User: What surface does this minibinder cover on its target, a YmgB/AriR family biofilm development regulator from Serratia?

Target: MSIHYLTDSETQNLEKVSTVLGRCVIDLLVRKRIVNTDNILSQIVAEMEKASDNDEFQLYRDTLEFVGTLSK

Starting binder: MSRRAKIIEILLGLLDTYIKMGNKGKAKVVIRLIKRLLKKLEEEEEEEEEEEAEELKRALIEAVRRFKEVFPEDAPEVEEILADL

Co-folded model of the target and the binder:
Amino acid sequence: MSIHYLTDSETQNLEKVSTVLGRCVIDLLVRKRIVNTDNILSQIVAEMEKASDNDEFQLYRDTLEFVGTLSK
Amino acid sequence: MSRRAKIIEILLGLLDTYIKMGNKGKAKVVIRLIKRLLKKLEEEEEEEEEEEAEELKRALIEAVRRFKEVFPEDAPEVEEILADL
């Protein structure tokens, strides 16, 4: 998957989304769970349940929607 | 609206997107997530906000009906997912 043409706003949001996604993958690896899209979506939902403010919640929502629209 | 209910609404939107895209695999994942969250919502909300949970349950059932129209070969699988709902 590559990102070819994005606005500055989309690039900033993607960087934040990538950070969240990286944490989700790390959490899965630490818990010795399979890293796949299904588990990543589940992990993002778990983080959304814990989100402490609306900005954090929105970031997880953006991450969920980004991952949800990738491949397959 | 509770946090979990907001998440279910977001997932219902994503489910609709997956159905329209023809991505039955991801659609089924989202159906399972929504069902799990609905069960948790019903447990936490018990008697106080049952109307919210029932509205979301009805929305899931309707979305699954549309899923079955688009992907009839997967109808038995999603029926099983909803069986304990």

Expert: It covers a mostly helical face, where the target's nonpolar L41, V45, M48 and F57 lie among charged D38, E49 and R61. The binder's first helix reaches from target F57 to G68, and its second follows target T37 to V45. All structures and binding effects here come from computation, not measurement.

User: What does I10->D do to the binder in the first round?

Expert: It is predicted to be strongly deleterious. I10, in the first helix, rests against target F57 and R61, and with aspartate the binder has no reliable placement. Such a short side chain may hold its charge too near the nonpolar surface.

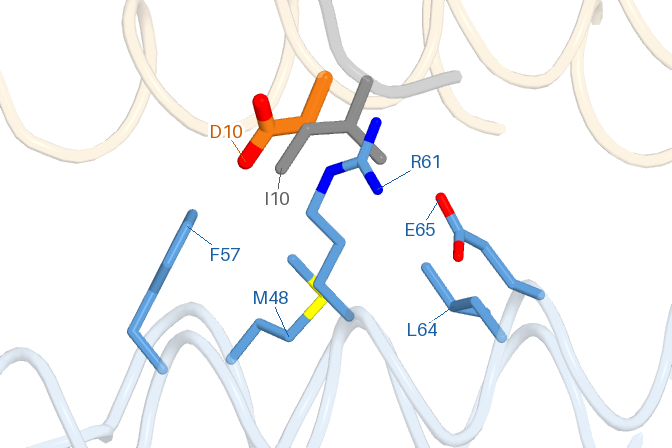
I10->D near target F57 and R61, with the old side chain gray, the new one orange and target residues blue. The close-ups each come from a single predicted structure, whose polar contacts are dashed; the text counts only contacts that most of the models share.

User: What about I7->F, Y18->T and L33->I?

Expert: The variant ranks far lower than the parent sequence, meaning the best design so far. Binder I7 nestles against target M48, E49 and F57, binder Y18 hydrogen-bonds to the target's G68 backbone, and binder L33 meets target L41 and S42. No dependable complex emerges afterward, so a poor fit of the new shapes is only a guess.

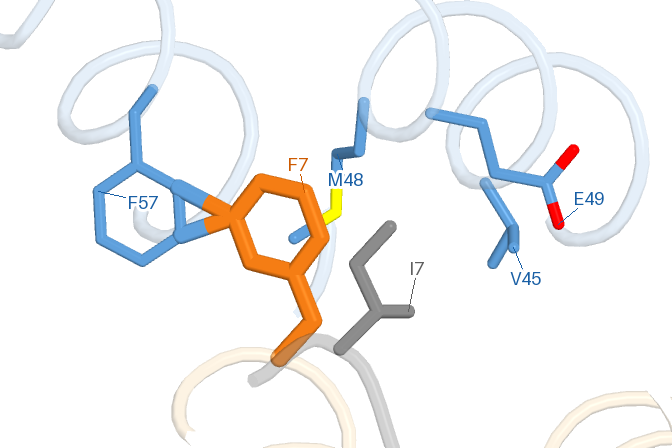
I7->F beside target V45, M48, E49 and F57.

User: And R3->Y, I7->Y, L14->F and L33->V?

Expert: The calculation heavily disfavors them. Binder R3 lies against target E49, A51 and F57 and bonds to the A51 backbone, while binder L14 grazes target L64 and G68. Three new rings could crowd the first helix, and valine shortens position 33, but the variant's placement is too uncertain to tell.

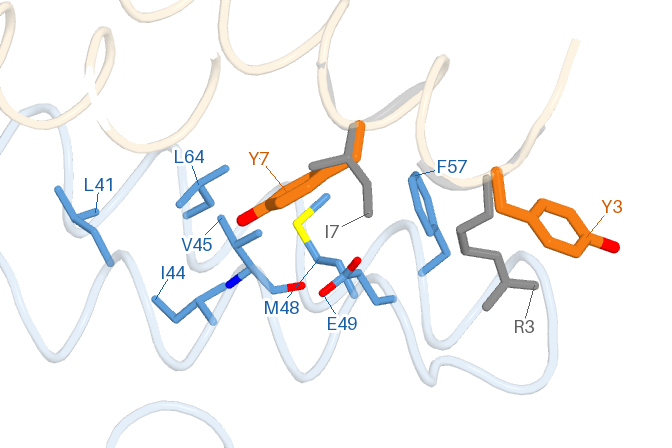
R3->Y and I7->Y overlaid on the earlier pose, near target M48, E49 and F57.

User: How do R3->L, L14->N, Y18->E and K26->D fare?

Expert: The predicted effect is strongly negative, with no clear binding arrangement. K26, in the binder's second helix, originally touches target T37 and bonds to the S71 backbone. The replacements at 3, 18 and 26 all remove side-chain hydrogen-bond donors, which may contribute.

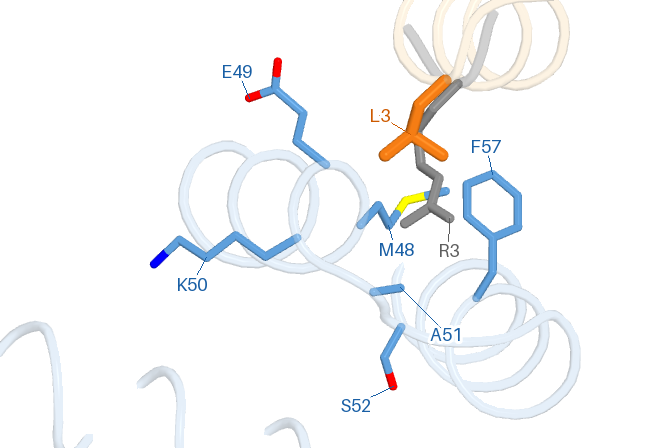
R3->L overlaid on the earlier pose, near target E49, A51 and F57.

User: Suppose the substitutions are R3->Q, R4->Y, L14->W and K26->E?

Expert: The modelled interface deteriorates sharply, leaving the new contacts uncertain. Tyrosine cannot reproduce binder R4's salt bridge to target E49. Losing three positive charges may also suit this acidic face poorly, though the bulky tryptophan is another suspect.

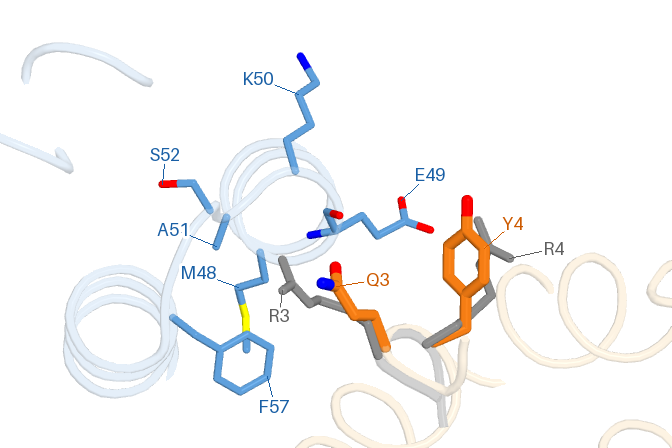
R3->Q and R4->Y overlaid on the earlier pose, near target E49, A51 and F57.

User: What happens with R4->W, I7->M and L11->I?

Expert: This set ranks far lower and cannot be placed with confidence. It removes the bridge to target E49 while reshaping binder I7 and L11, the latter a neighbor of target V45. Either lost charge or altered packing could be responsible.

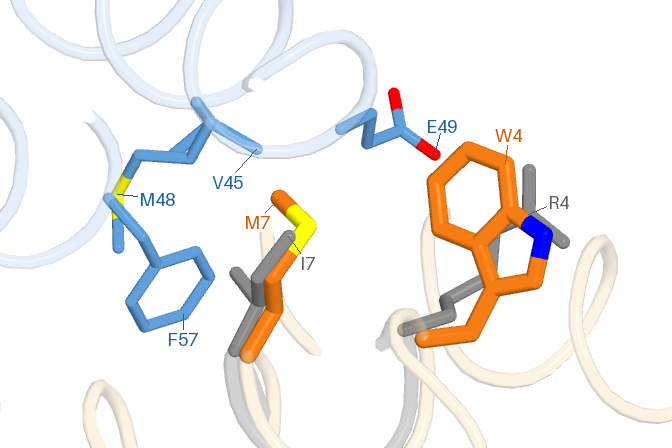
I7->M and R4->W overlaid on the earlier pose, near target V45, M48 and E49.

User: What about L14->Y, Y18->S and K26->S?

Expert: Together they are predicted to be neutral, so the parent sequence stays. Binder S18 loses steady contact, but Y14 settles against target L64 and G68 and takes over the G68 backbone bond. Binder S26 keeps the bond to target S71 while letting go of T37. Gains and losses seem to cancel.

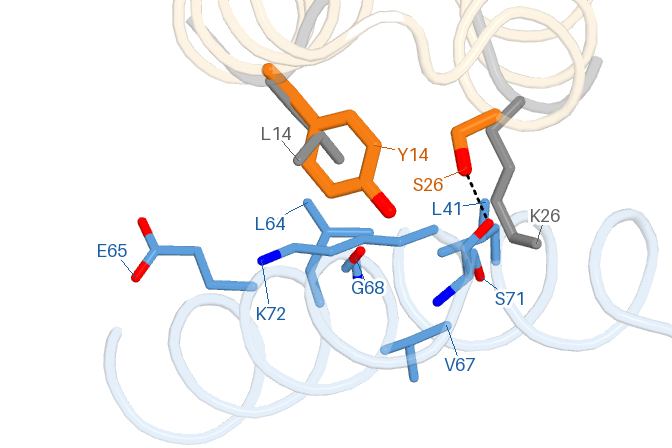
K26->S and L14->Y with target L64, G68 and S71.

User: And I7->K, K26->F, L33->M and K40->I?

Expert: They are strongly disfavored by the calculation, which finds no trustworthy pose. Lysine at binder position 7 would bring charge beside target M48 and F57, a plausible cost. The second helix changes too, including K40, which only brushes target E49, so the cause stays open.

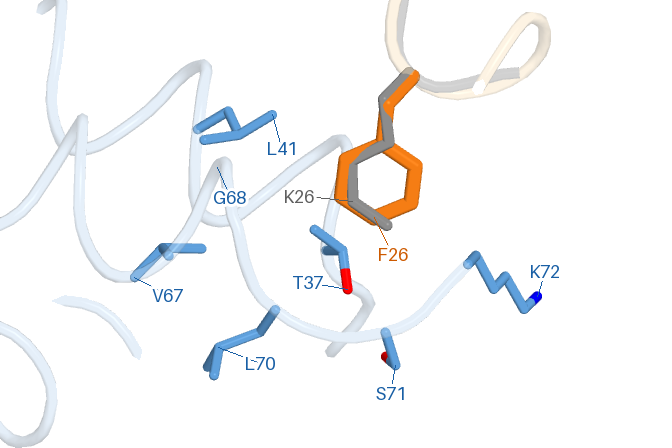
K26->F overlaid on the earlier pose, near target T37, L41 and S71.

User: How does a round with I10->E, Y18->F and V29->I go?

Expert: It ranks about level and is not carried forward. Binder E10 trades contact with target F57 for a salt bridge to R61. Binder F18 still touches target G68 but lacks the bonding hydroxyl, and binder I29 reaches target T37 as well as D38. Glutamate's extra length may let it pair where aspartate could not, although its companions might be compensating.

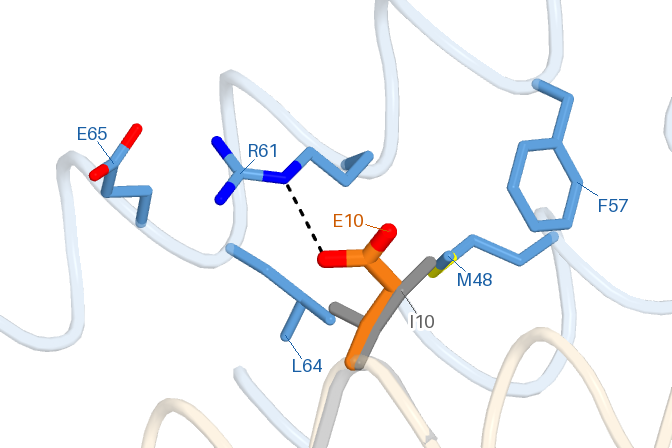
I10->E among target F57, R61 and L64.

User: What does M21->R do alone?

Expert: The modelled interface improves, and this becomes the parent sequence. Methionine, in the binder's first helix, only skims target T69, whereas arginine hydrogen-bonds to the backbone of T69 and S71. Its long, donor-rich side chain probably suits the exposed carbonyls where the target helix ends. Binder K26 also gains a salt bridge to target D38.

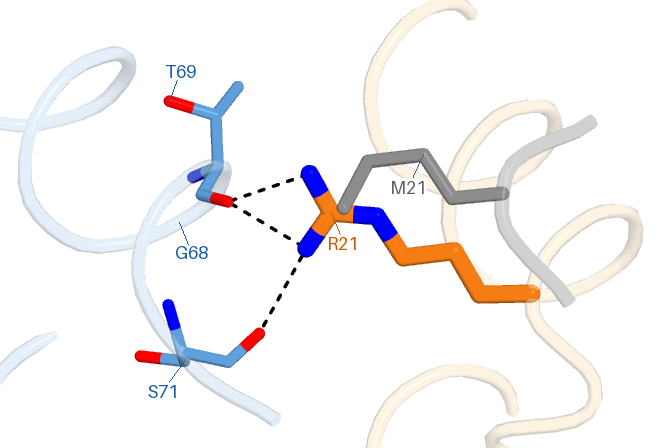
M21->R beside target G68, T69 and S71.

User: From there, what about R3->Q, L11->I, L33->M and K40->M?

Expert: The predicted effect is severely negative, and the binding geometry is unresolved. In the parent sequence, K40 now pairs with target E49, which methionine cannot do. Shortening binder R3 or disturbing the leucines against target V45 and S42 could matter as well.

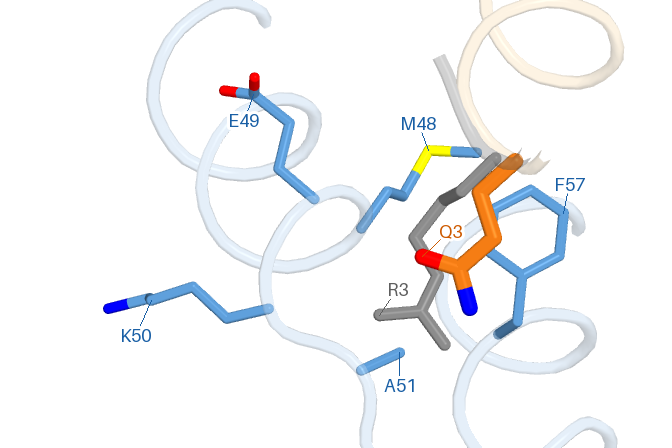
R3->Q overlaid on the earlier pose, near target E49, A51 and F57.

User: And K6->E, G25->H, K26->L and E42->K?

Expert: These are predicted to be beneficial, and all four are kept. Binder E6 retains contact with target F57 and adds a salt bridge to R61. Binder H25 hydrogen-bonds to target D38, where glycine made no steady contact, perhaps offsetting the bridge lost with K26. Binder L26 still rests on target T37, and binder position 42 stays out of contact. The new polar pairings are a plausible explanation, but neither is tested alone.

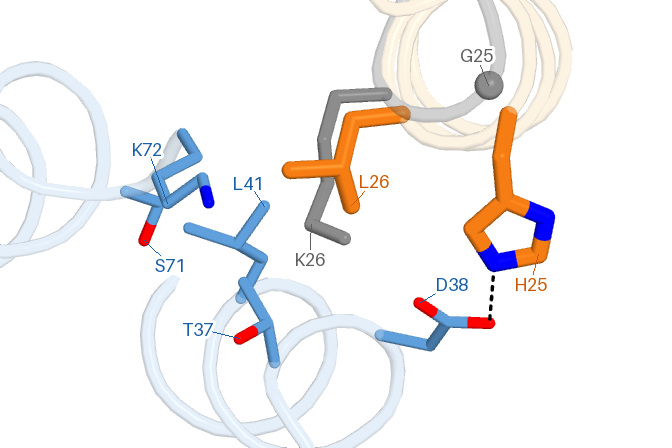
K26->L and G25->H near target T37, D38 and L41.

User: What follows from E6->R, I10->R and L33->F?

Expert: The design ranks far lower and adopts a different pose. Binder R6 loses the bridge to target R61, binder R10 moves from target R61 and L64 to N54 and F57, and binder F33 shifts from target L41 and S42 to V45 and A46. Repulsion between the new arginines and target R61 may drive the rearrangement.

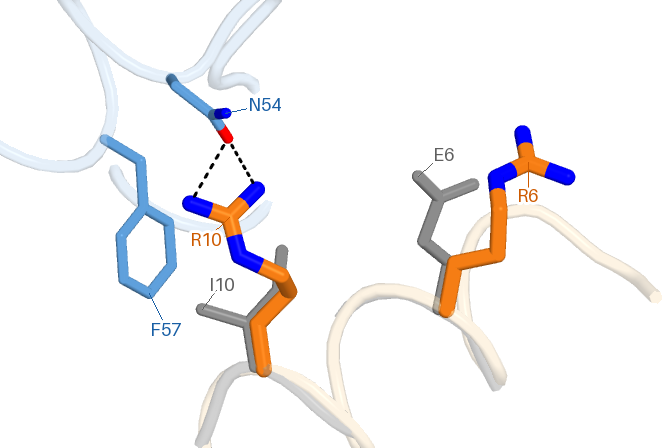
I10->R and E6->R near target N54 and F57, with the old binder overlaid on the new pose.

User: How about E6->Q, Y18->E, R36->A and L37->F?

Expert: The modelled interface deteriorates greatly. Binder Q6 gives up the salt bridge to target R61, and binder E18 loses the bond to target G68. Binder A36 sheds only marginal contacts, while F37 meets target V45 and E49 as leucine did. The lost polar interactions seem the likelier cause.

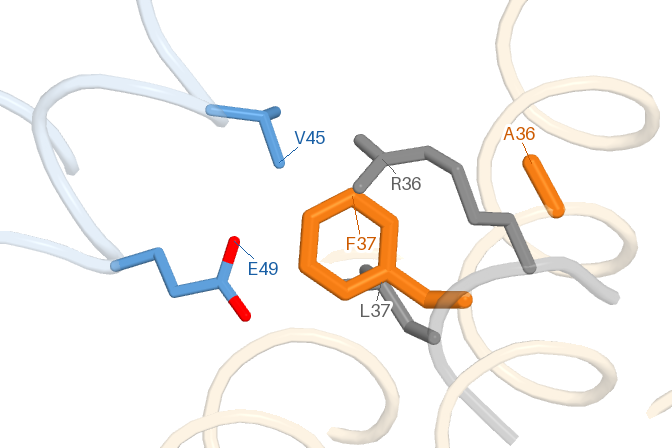
L37->F and R36->A beside target V45 and E49.

User: What do Y18->W, R21->M and L26->Q do?

Expert: They are disfavored by the calculation. Binder W18 touches target G68 without bonding to it, binder M21 forfeits the bonds to target T69 and S71, and binder Q26 leaves target T37 for S71. This suggests that bulk cannot replace hydrogen bonds to this stretch of backbone.

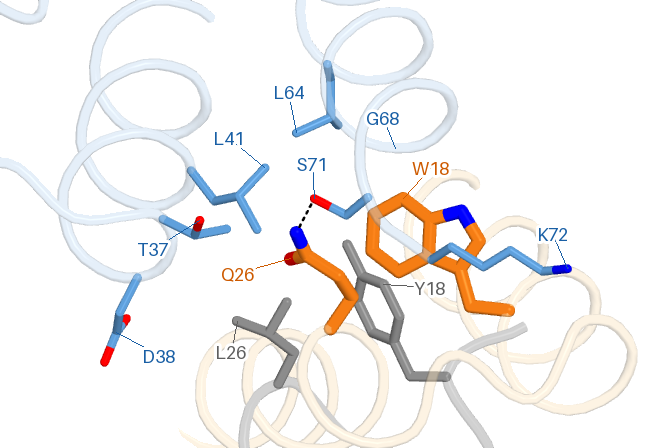
L26->Q and Y18->W with target T37, G68 and S71.

User: And I10->V, R36->S and E49->K, at the binder's own E49?

Expert: The predicted effect is positive, and all three are retained. Binder V10 keeps isoleucine's contacts with target R61 and L64 and adds E65. Binder R36 only grazed target V45 and E49, and neither S36 nor the binder's loop residue 49 makes steady contact. Valine may fit more comfortably, but the contacts do not clearly explain the gain.

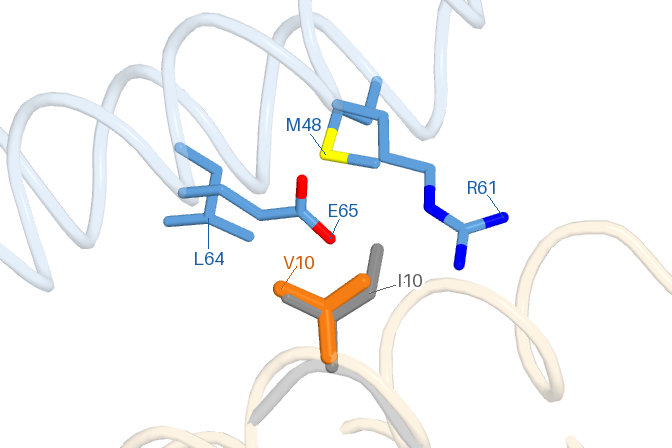
I10->V among target R61, L64 and E65.

User: Which design ranks highest overall?

Expert: The one combining K6->E, I10->V, M21->R, G25->H, K26->L, R36->S, E42->K and E49->K. It ranks far above the start, with a confidently predicted interface.

Final binder: MSRRAEIIEVLLGLLDTYIKRGNKHLAKVVIRLIKSLLKKLKEEEEEEKEEEAEELKRALIEAVRRFKEVFPEDAPEVEEILADL

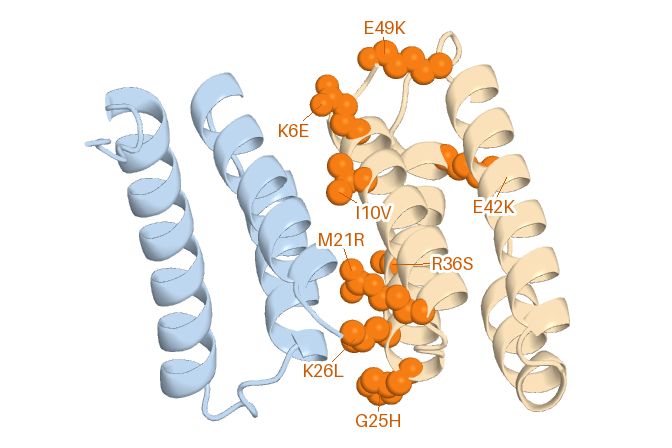
The final complex, with the target pale blue, the binder pale orange and side chains that differ from the start as orange spheres.

User: So what does this target want from a binder?

Expert: The predictions favor an aliphatic center: binder I7, V10, L11 and L14 over target V45, M48, F57 and L64, with binder L33 and L37 along target L41, S42 and V45. Around it they favor complementary polar groups, with binder R4 and K40 pairing with target E49, binder E6 with target R61, and binder H25 with target D38. At the ends, donors reach the target's backbone: binder R3 to A51 and D53, binder Y18 to G68, and binder R21 to T69 and S71. Only R21's predicted benefit is isolated by a single substitution.

The predictions argue against aspartate at binder position 10, arginines facing target R61, and removing donors without replacing their bonds. Every variant altering binder R3, R4, I7, L11, L33 or K40 ranks far lower, so keeping them is the cautious choice, although each changes only alongside other positions.